Researcher: The target is FlgN protein: MNEFQEAIQKMILLFRDLTAIESKMLEAAREKRIGLLENYMTKEQAFIMQLKALEREKDKAQTEAGYQKMSFREILEVLSEEKRGRFLPLFRELSREVQMFQETHEDLTMIVTVNLRQINKRLDGTEGYISRRV

The starting nanobody, numbered sequentially along its chain, is: QVQLQESGGGLVQAGGSLRLSCAASRSISGLSSMNWYRQPPGMQRELVATIRSDGSTNYADSVKGRFTISRDRARNTVYLQMNSLKPEDTGVYYCNAVRRALYGGDAFNYWGQGTQVTVSS

Predicted starting complex, target first:
Amino acid sequence: MNEFQEAIQKMILLFRDLTAIESKMLEAAREKRIGLLENYMTKEQAFIMQLKALEREKDKAQTEAGYQKMSFREILEVLSEEKRGRFLPLFRELSREVQMFQETHEDLTMIVTVNLRQINKRLDGTEGYISRRV
Amino acid sequence: QVQLQESGGGLVQAGGSLRLSCAASRSISGLSSMNWYRQPPGMQRELVATIRSDGSTNYADSVKGRFTISRDRARNTVYLQMNSLKPEDTGVYYCNAVRRALYGGDAFNYWGQGTQVTVSS
């Protein structure tokens, strides 16, 4: 249970980092600062590797807590009132941070696709990974 | 946030046609679906048409063969072509966008303000 809570907290922070780096990439793309954009893309690769590892950590901790293959809503329905008070805000925060990242990533993909053909080829690798998560 | 703005509503005679537009403030490419709902006078809002990310569509039985949902990804716009309109098609039409949540979370819904469609006999 503590490991599951910790994994969710780590995911919240990681998605904030992902959104922050992609916001910088978006600004660099709008200003057509290609070298800066490519530097941020390299830094993002490290965050993507962390995300893959953290997703496995979360899945393992979720299973060990007895919530294998359960949605957040399903988990909340079986939690004690005390645990529900702890997890509801964490699940909401994670969902919000993921949504913010998805919106930023879509904006970035759009501007790169339309305006920055060379960079689009490199971005396809990240887009492929994110798309497969859905 | 995705903001949605409908347009194209109005007054039309039975048997006529209208084309509704829903313009999104951000890219629609990452959305799992975009939908048209309608709220007839004094009734609950009901789903009319869906277009999913893969391009597949679905329609309420009451509008099949008469209504067509489509999208223009470059303009971040979804359309509802409404043909052979009937008085029972009268209502406020709402654009809705859905983003699938990851990691077991709830889906996110975005709604427009609605556009009035009135079909007179």

Modeller: Every binding verdict here, like every structure, comes from a computed prediction of the interface, not a measurement.

Researcher: In the binder's CDR3, G104 makes a backbone-to-backbone hydrogen bond with target F72. Does G104N disrupt association with the target?

Modeller: Yes, association is predicted to suffer, so the starting sequence remains the working design. No reliable pose emerges. With its present neighbours, the loop may need glycine's flexibility to make that bond.

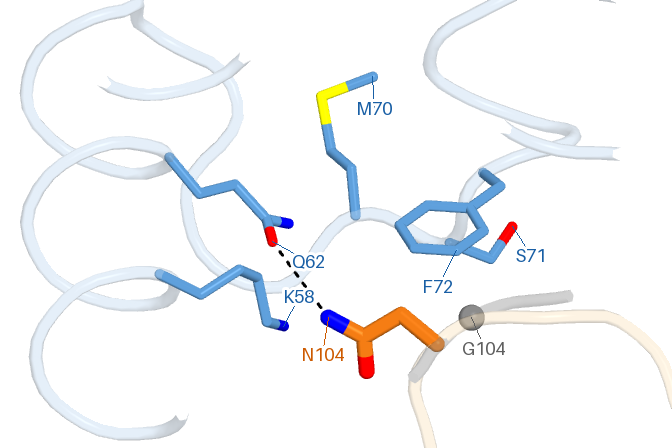
G104N is shown with the old residue in gray, the new one in orange, and target K58, Q62, M70, S71 and F72 in blue. Each close-up shows one of several predicted models, with close polar atoms joined by dashes; the description keeps to bonds found in a majority of the models.

Researcher: G30 in CDR1 only grazes target E106. What would you expect G30V to do to binding strength?

Modeller: Probably nothing: the prediction is about level, and the swap is not kept. Valine rests against target E106, and binder R26 gains a salt bridge to that glutamate, but these contacts bring no clear benefit.

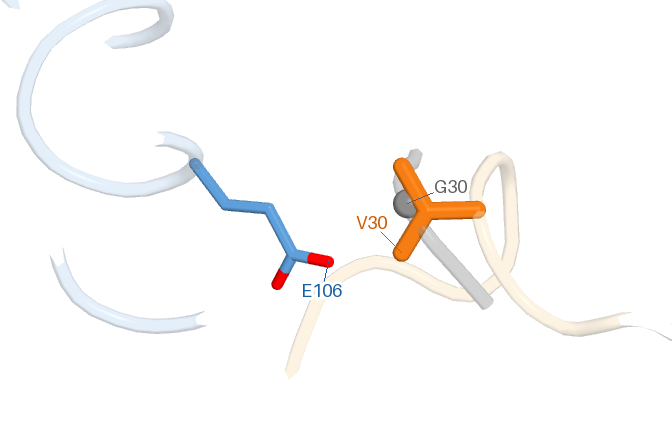
G30V is shown beside target E106.

Researcher: Binder R26 lies against target E103 and forms a salt bridge with D107. Binder R100 touches target V134 and hydrogen-bonds to its backbone, while binder G105 skims target F72 and S95. Are R26K, R100L and G105R together likely to reinforce the interaction?

Modeller: No, it is predicted to be badly undermined, and all three are dropped. The binder cannot be placed with confidence. Shorter reach at 26, a lost hydrogen bond at 100 or crowding at 105 could each contribute.

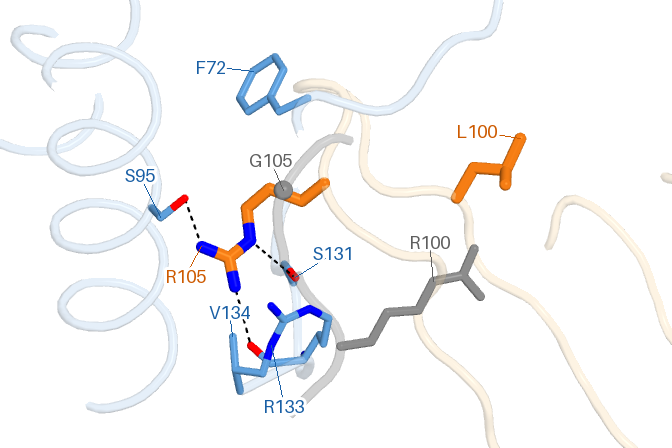
G105R and R100L are shown with target F72, S95, R133 and V134.

Researcher: G105Y alone replaces that glycine next to target F72 and S95. Would you tag the design better, worse or a tie?

Modeller: Worse, by prediction, so glycine stays. There is no dependable pose to inspect, but a tyrosine ring may be too large for the space.

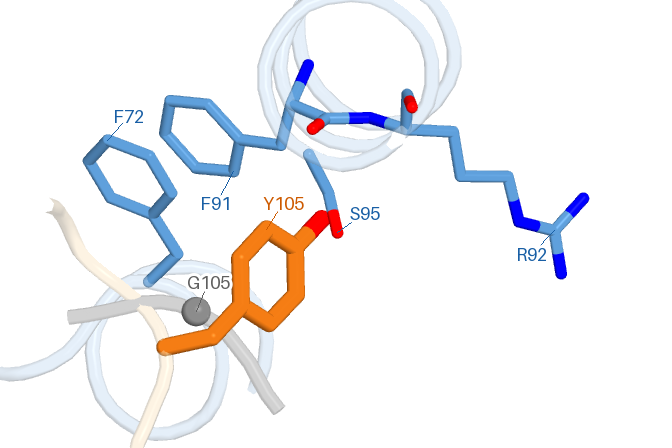
G105Y is shown with target F72, F91, R92 and S95.

Researcher: In CDR3, R99 touches target Q102, and Y103 sits against target M11, F15, E55 and V98, hydrogen-bonding to E55. Binder G104 has its backbone bond to target F72. Do R99K, Y103I and G104N together make a better binder than the working design?

Modeller: Yes, this is predicted to be the better binder, and it becomes the working design. The pose shifts. K99 forms a salt bridge with target E106, and I103 nestles against target F72, L94 and V98. N104 touches target F72 and hydrogen-bonds to K58, Q62 and the M70 backbone.

Elsewhere, binder R26 gains a salt bridge to target E106, the binder's R100 backbone bonds to target Q102, and binder L102 reaches target F101. Binder R26 and S27 lose their packing against target E103 and E106 respectively, and binder D106 loses its salt bridge to target R73. Since G104N alone is unfavorable, the swaps probably cooperate, perhaps because a smaller residue at 103 lets the loop settle differently.

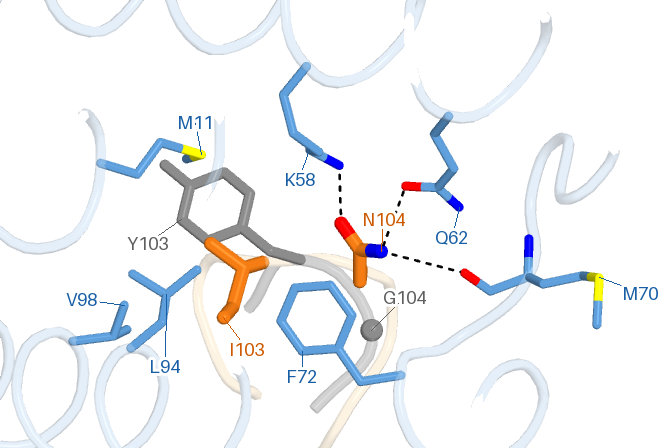
Y103I and G104N are shown with target K58, Q62, M70, F72, L94 and V98.

Researcher: Binder R100 now contacts target Q102 and V134, binder N104 has those new hydrogen bonds, and binder Y110 hydrogen-bonds to target Q99. Is a design with R100S, N104F and Y110F likely to gain or lose affinity?

Modeller: It is predicted to lose a great deal and is set aside. Its pose is uncertain. Phenylalanine cannot make the side-chain hydrogen bonds of either asparagine or tyrosine, which may matter, though no single swap can be blamed.

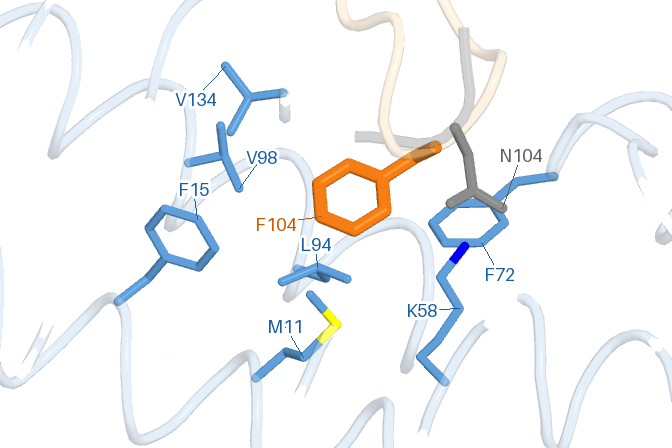
N104F is shown with target M11, F15, K58, F72, L94 and V98.

Researcher: R26 in CDR1 forms salt bridges with target E106 and D107 and bonds to the E103 backbone. Does R26Q disrupt association?

Modeller: Yes, severely, according to the prediction, so arginine stays. No trustworthy pose results. Glutamine can hydrogen-bond but is shorter and neutral, suggesting that this acidic stretch of helix favors a long, positive side chain.

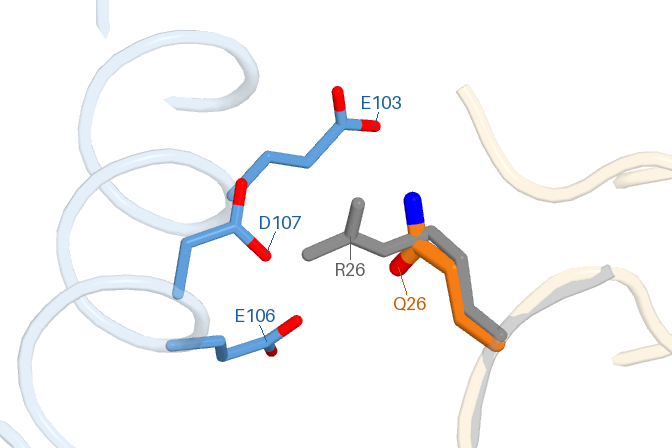
R26Q is laid onto the earlier design's pose beside target E103, E106 and D107.

Researcher: Binder I103 rests against target F72, L94 and V98. What do you expect restoring tyrosine, with I103Y, to do to binding strength?

Modeller: I expect it to weaken greatly, so isoleucine is retained. The binder's placement is unresolved. Tyrosine fits the starting pose, but its bulk may be incompatible with the arrangement the loop takes with K99 and N104.

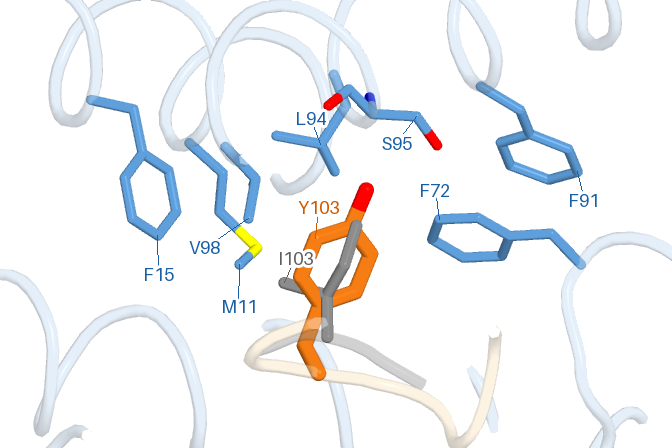
I103Y is shown with target M11, F15, F72, L94 and V98.

Researcher: L102 in CDR3 is surrounded by target F15, V98, F101, Q102, Y129, I130 and R133, and its backbone bonds to Q102. Is L102K likely to reinforce the interaction?

Modeller: No, the modelled interaction is heavily undermined, and leucine stays. No convincing pose is available, but burying a charge among so many hydrophobic side chains is probably costly.

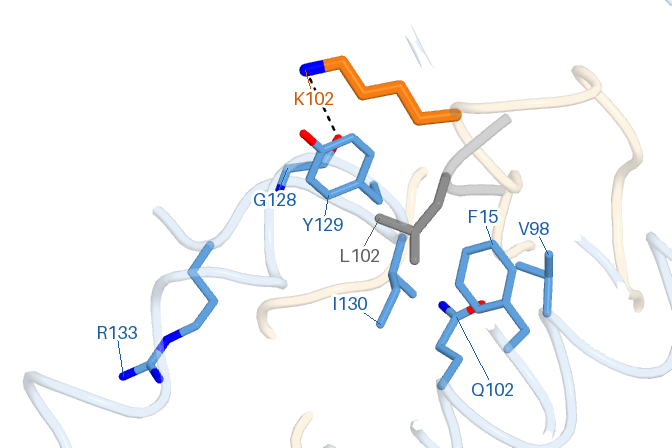
L102K is shown with target F15, V98, Q102, Y129, I130 and R133.

Researcher: Binder L102 occupies that same pocket, binder D106 touches target S71 and F72 and bonds to the F72 backbone, and binder Y110 bonds to target Q99. Is combining L102K, D106Y and Y110L better, worse or a tie?

Modeller: Far worse in the prediction, so none is kept. The new contacts cannot be assigned. L102K is damaging enough alone to account for this, leaving the effects of the other two swaps unknown.

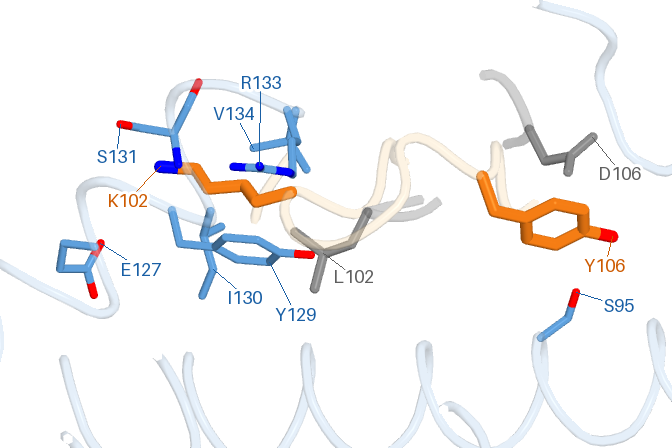
L102K and D106Y are laid onto the earlier design's pose with target S95, Y129, I130, R133 and V134.

Researcher: A101 in CDR3 just brushes target Q102, R133 and V134. Is the A101T version a better binder than the working design?

Modeller: No, it is predicted to be a poorer binder, and alanine remains. Threonine makes the same glancing contacts, so they do not explain the decline.

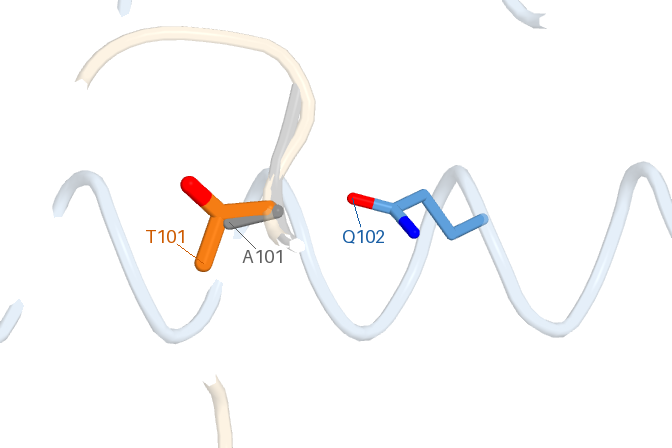
A101T is shown beside target Q102.

Researcher: Binder R26 pairs with target E106 and D107, binder L102 fills the pocket by target F15, and binder F108 lies along target S95, V98 and Q99. Assess whether R26N, L102D and F108L together would gain or lose affinity.

Modeller: A large loss is expected, and the working design stands. There is no firm pose. Removing the charge at 26 and adding one at 102 both echo unfavorable single swaps, while the effect of F108L cannot be separated.

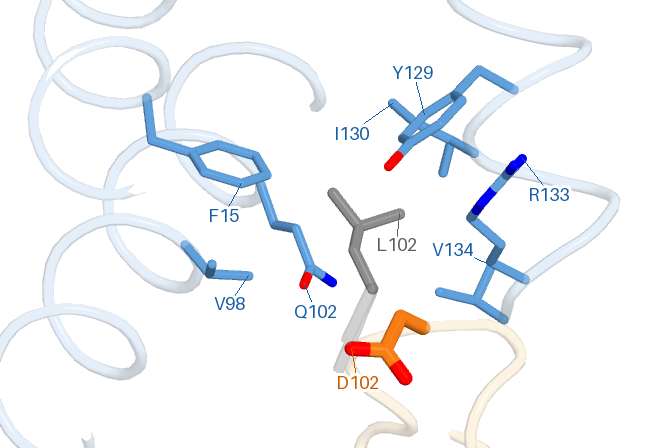
L102D is laid onto the earlier design's pose among target F15, V98, Q102, Y129 and I130.

Researcher: Binder G30 has no consistent target contact in the working design. Does G30V disrupt association in this setting?

Modeller: No, association is predicted to improve, and V30 is carried forward. It lies against target E106, and binder R26 regains its packing against target E103. The same swap ties in the starting design, so its value seems to depend on the altered CDR3 and the shifted pose.

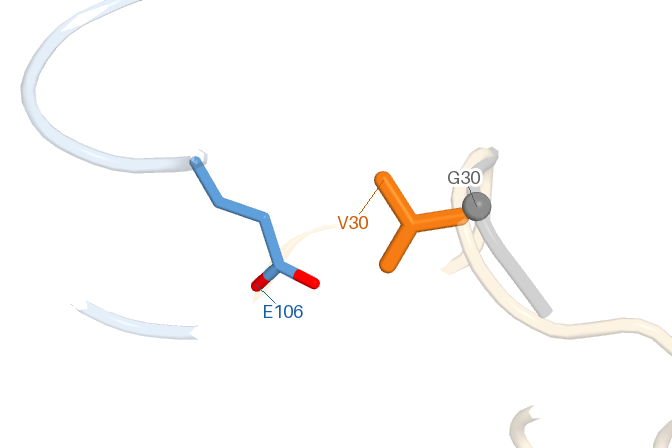
G30V is shown next to target E106.

Researcher: G105 in CDR3 now makes no lasting contact with the target. What would you expect G105V to do to binding strength?

Modeller: Strengthen it, going by the prediction, so it joins the working design. V105 fits against target F72, L94, S95 and V98. Binder D106 trades its bond to the target's F72 backbone for contact with R73, while binder I103 and R26 lose their packing against target V98 and E103 respectively.

Compact valine probably covers this largely hydrophobic patch without crowding it. Tyrosine here may be too big, although that result comes from a different version of the loop.

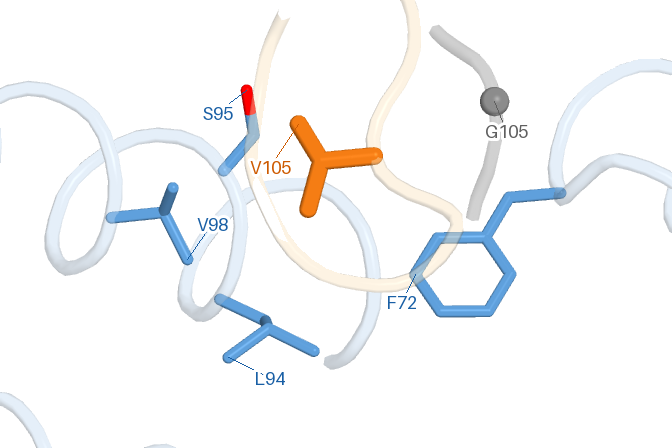
G105V is shown with target F72, L94, S95 and V98, with the old binder laid onto the new pose.

Researcher: Binder R26 forms salt bridges with target E106 and D107, binder K99 also pairs with target E106, and binder D106 touches target R73. Are R26Y, K99R and D106F together likely to reinforce the interaction?

Modeller: No, the prediction has it sharply undermined, and the swaps are discarded. No pose is well supported. Losing the positive charge at 26 is a plausible cause, given R26Q, but the other swaps may contribute.

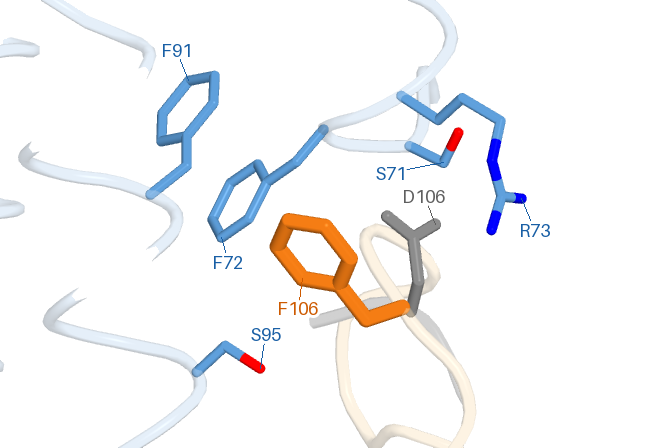
D106F is laid onto the earlier design's pose with target S71, F72, R73, F91 and S95.

Researcher: S27 in CDR1 has no regular partner on the target. How would you tag S27A: better, worse or tie?

Modeller: A predicted tie, so serine stays. Alanine finds no stable contact either, though binder R26 settles against target E103 again. The serine hydroxyl appears to contribute little.

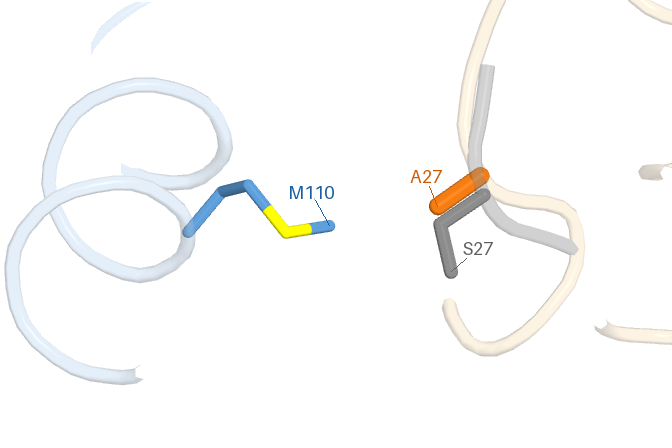
S27A is shown with target M110.

Researcher: Binder N104 touches target F72 and hydrogen-bonds to the M70 backbone. Is the N104I version a better binder than the working design?

Modeller: No, it is predicted to be much poorer, and asparagine is retained. I104 loses the hydrogen bond and only grazes target K58 and F72. Binder V105 loses its packing against target L94 and V98, although binder K99 gains contact with target Q102. The asparagine's bond may hold the loop where the neighbouring valine can pack.

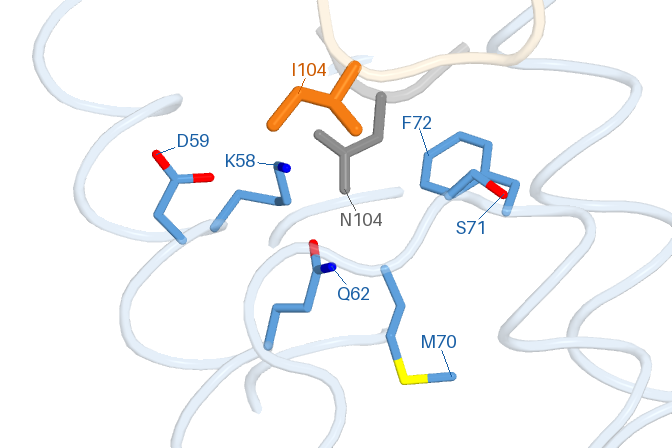
N104I is shown with target K58, Q62, M70, S71 and F72.

Researcher: Which design comes out best overall?

Modeller: The one carrying G30V, R99K, Y103I, G104N and G105V. It is predicted to bind far better than the start, with moderate confidence in the modelled interface.

Its sequence is: QVQLQESGGGLVQAGGSLRLSCAASRSISVLSSMNWYRQPPGMQRELVATIRSDGSTNYADSVKGRFTISRDRARNTVYLQMNSLKPEDTGVYYCNAVKRALINVDAFNYWGQGTQVTVSS

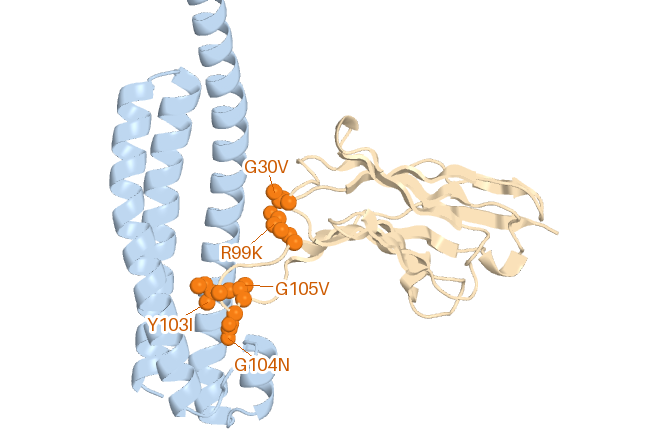
The final complex is shown with the target in pale blue, the binder in pale orange and the side chains that differ from the start as orange spheres.

Researcher: What does this target want from a binder?

Modeller: The predictions favor aliphatic side chains of modest size in CDR3. In the final design, L102 meets target F15, F101 and Q102, I103 now meets target M11, F15 and E55, and V105 covers target F72, L94, S95 and V98. Between them, position 104 favors asparagine, bonded to the target's M70 backbone, though only in designs that also carry K99 and I103.

They also favor positive charge facing the acidic helix, with binder R26 pairing with target E106 and D107, and binder K99 with target E106. Binder V30 adds packing there once CDR3 has changed. Binder F108 lies against target V98 and Q99, and binder Y110 bonds to that glutamine, but no single swap tests either aromatic residue.

The predictions argue against neutralizing binder position 26, putting a charge at 102, making 104 hydrophobic, or placing threonine at 101. Tyrosine is disfavored at 103 in the altered loop and at 105 in the original one. Because a swap's effect can change with the rest of the binder, positions 102 to 105 are best judged together.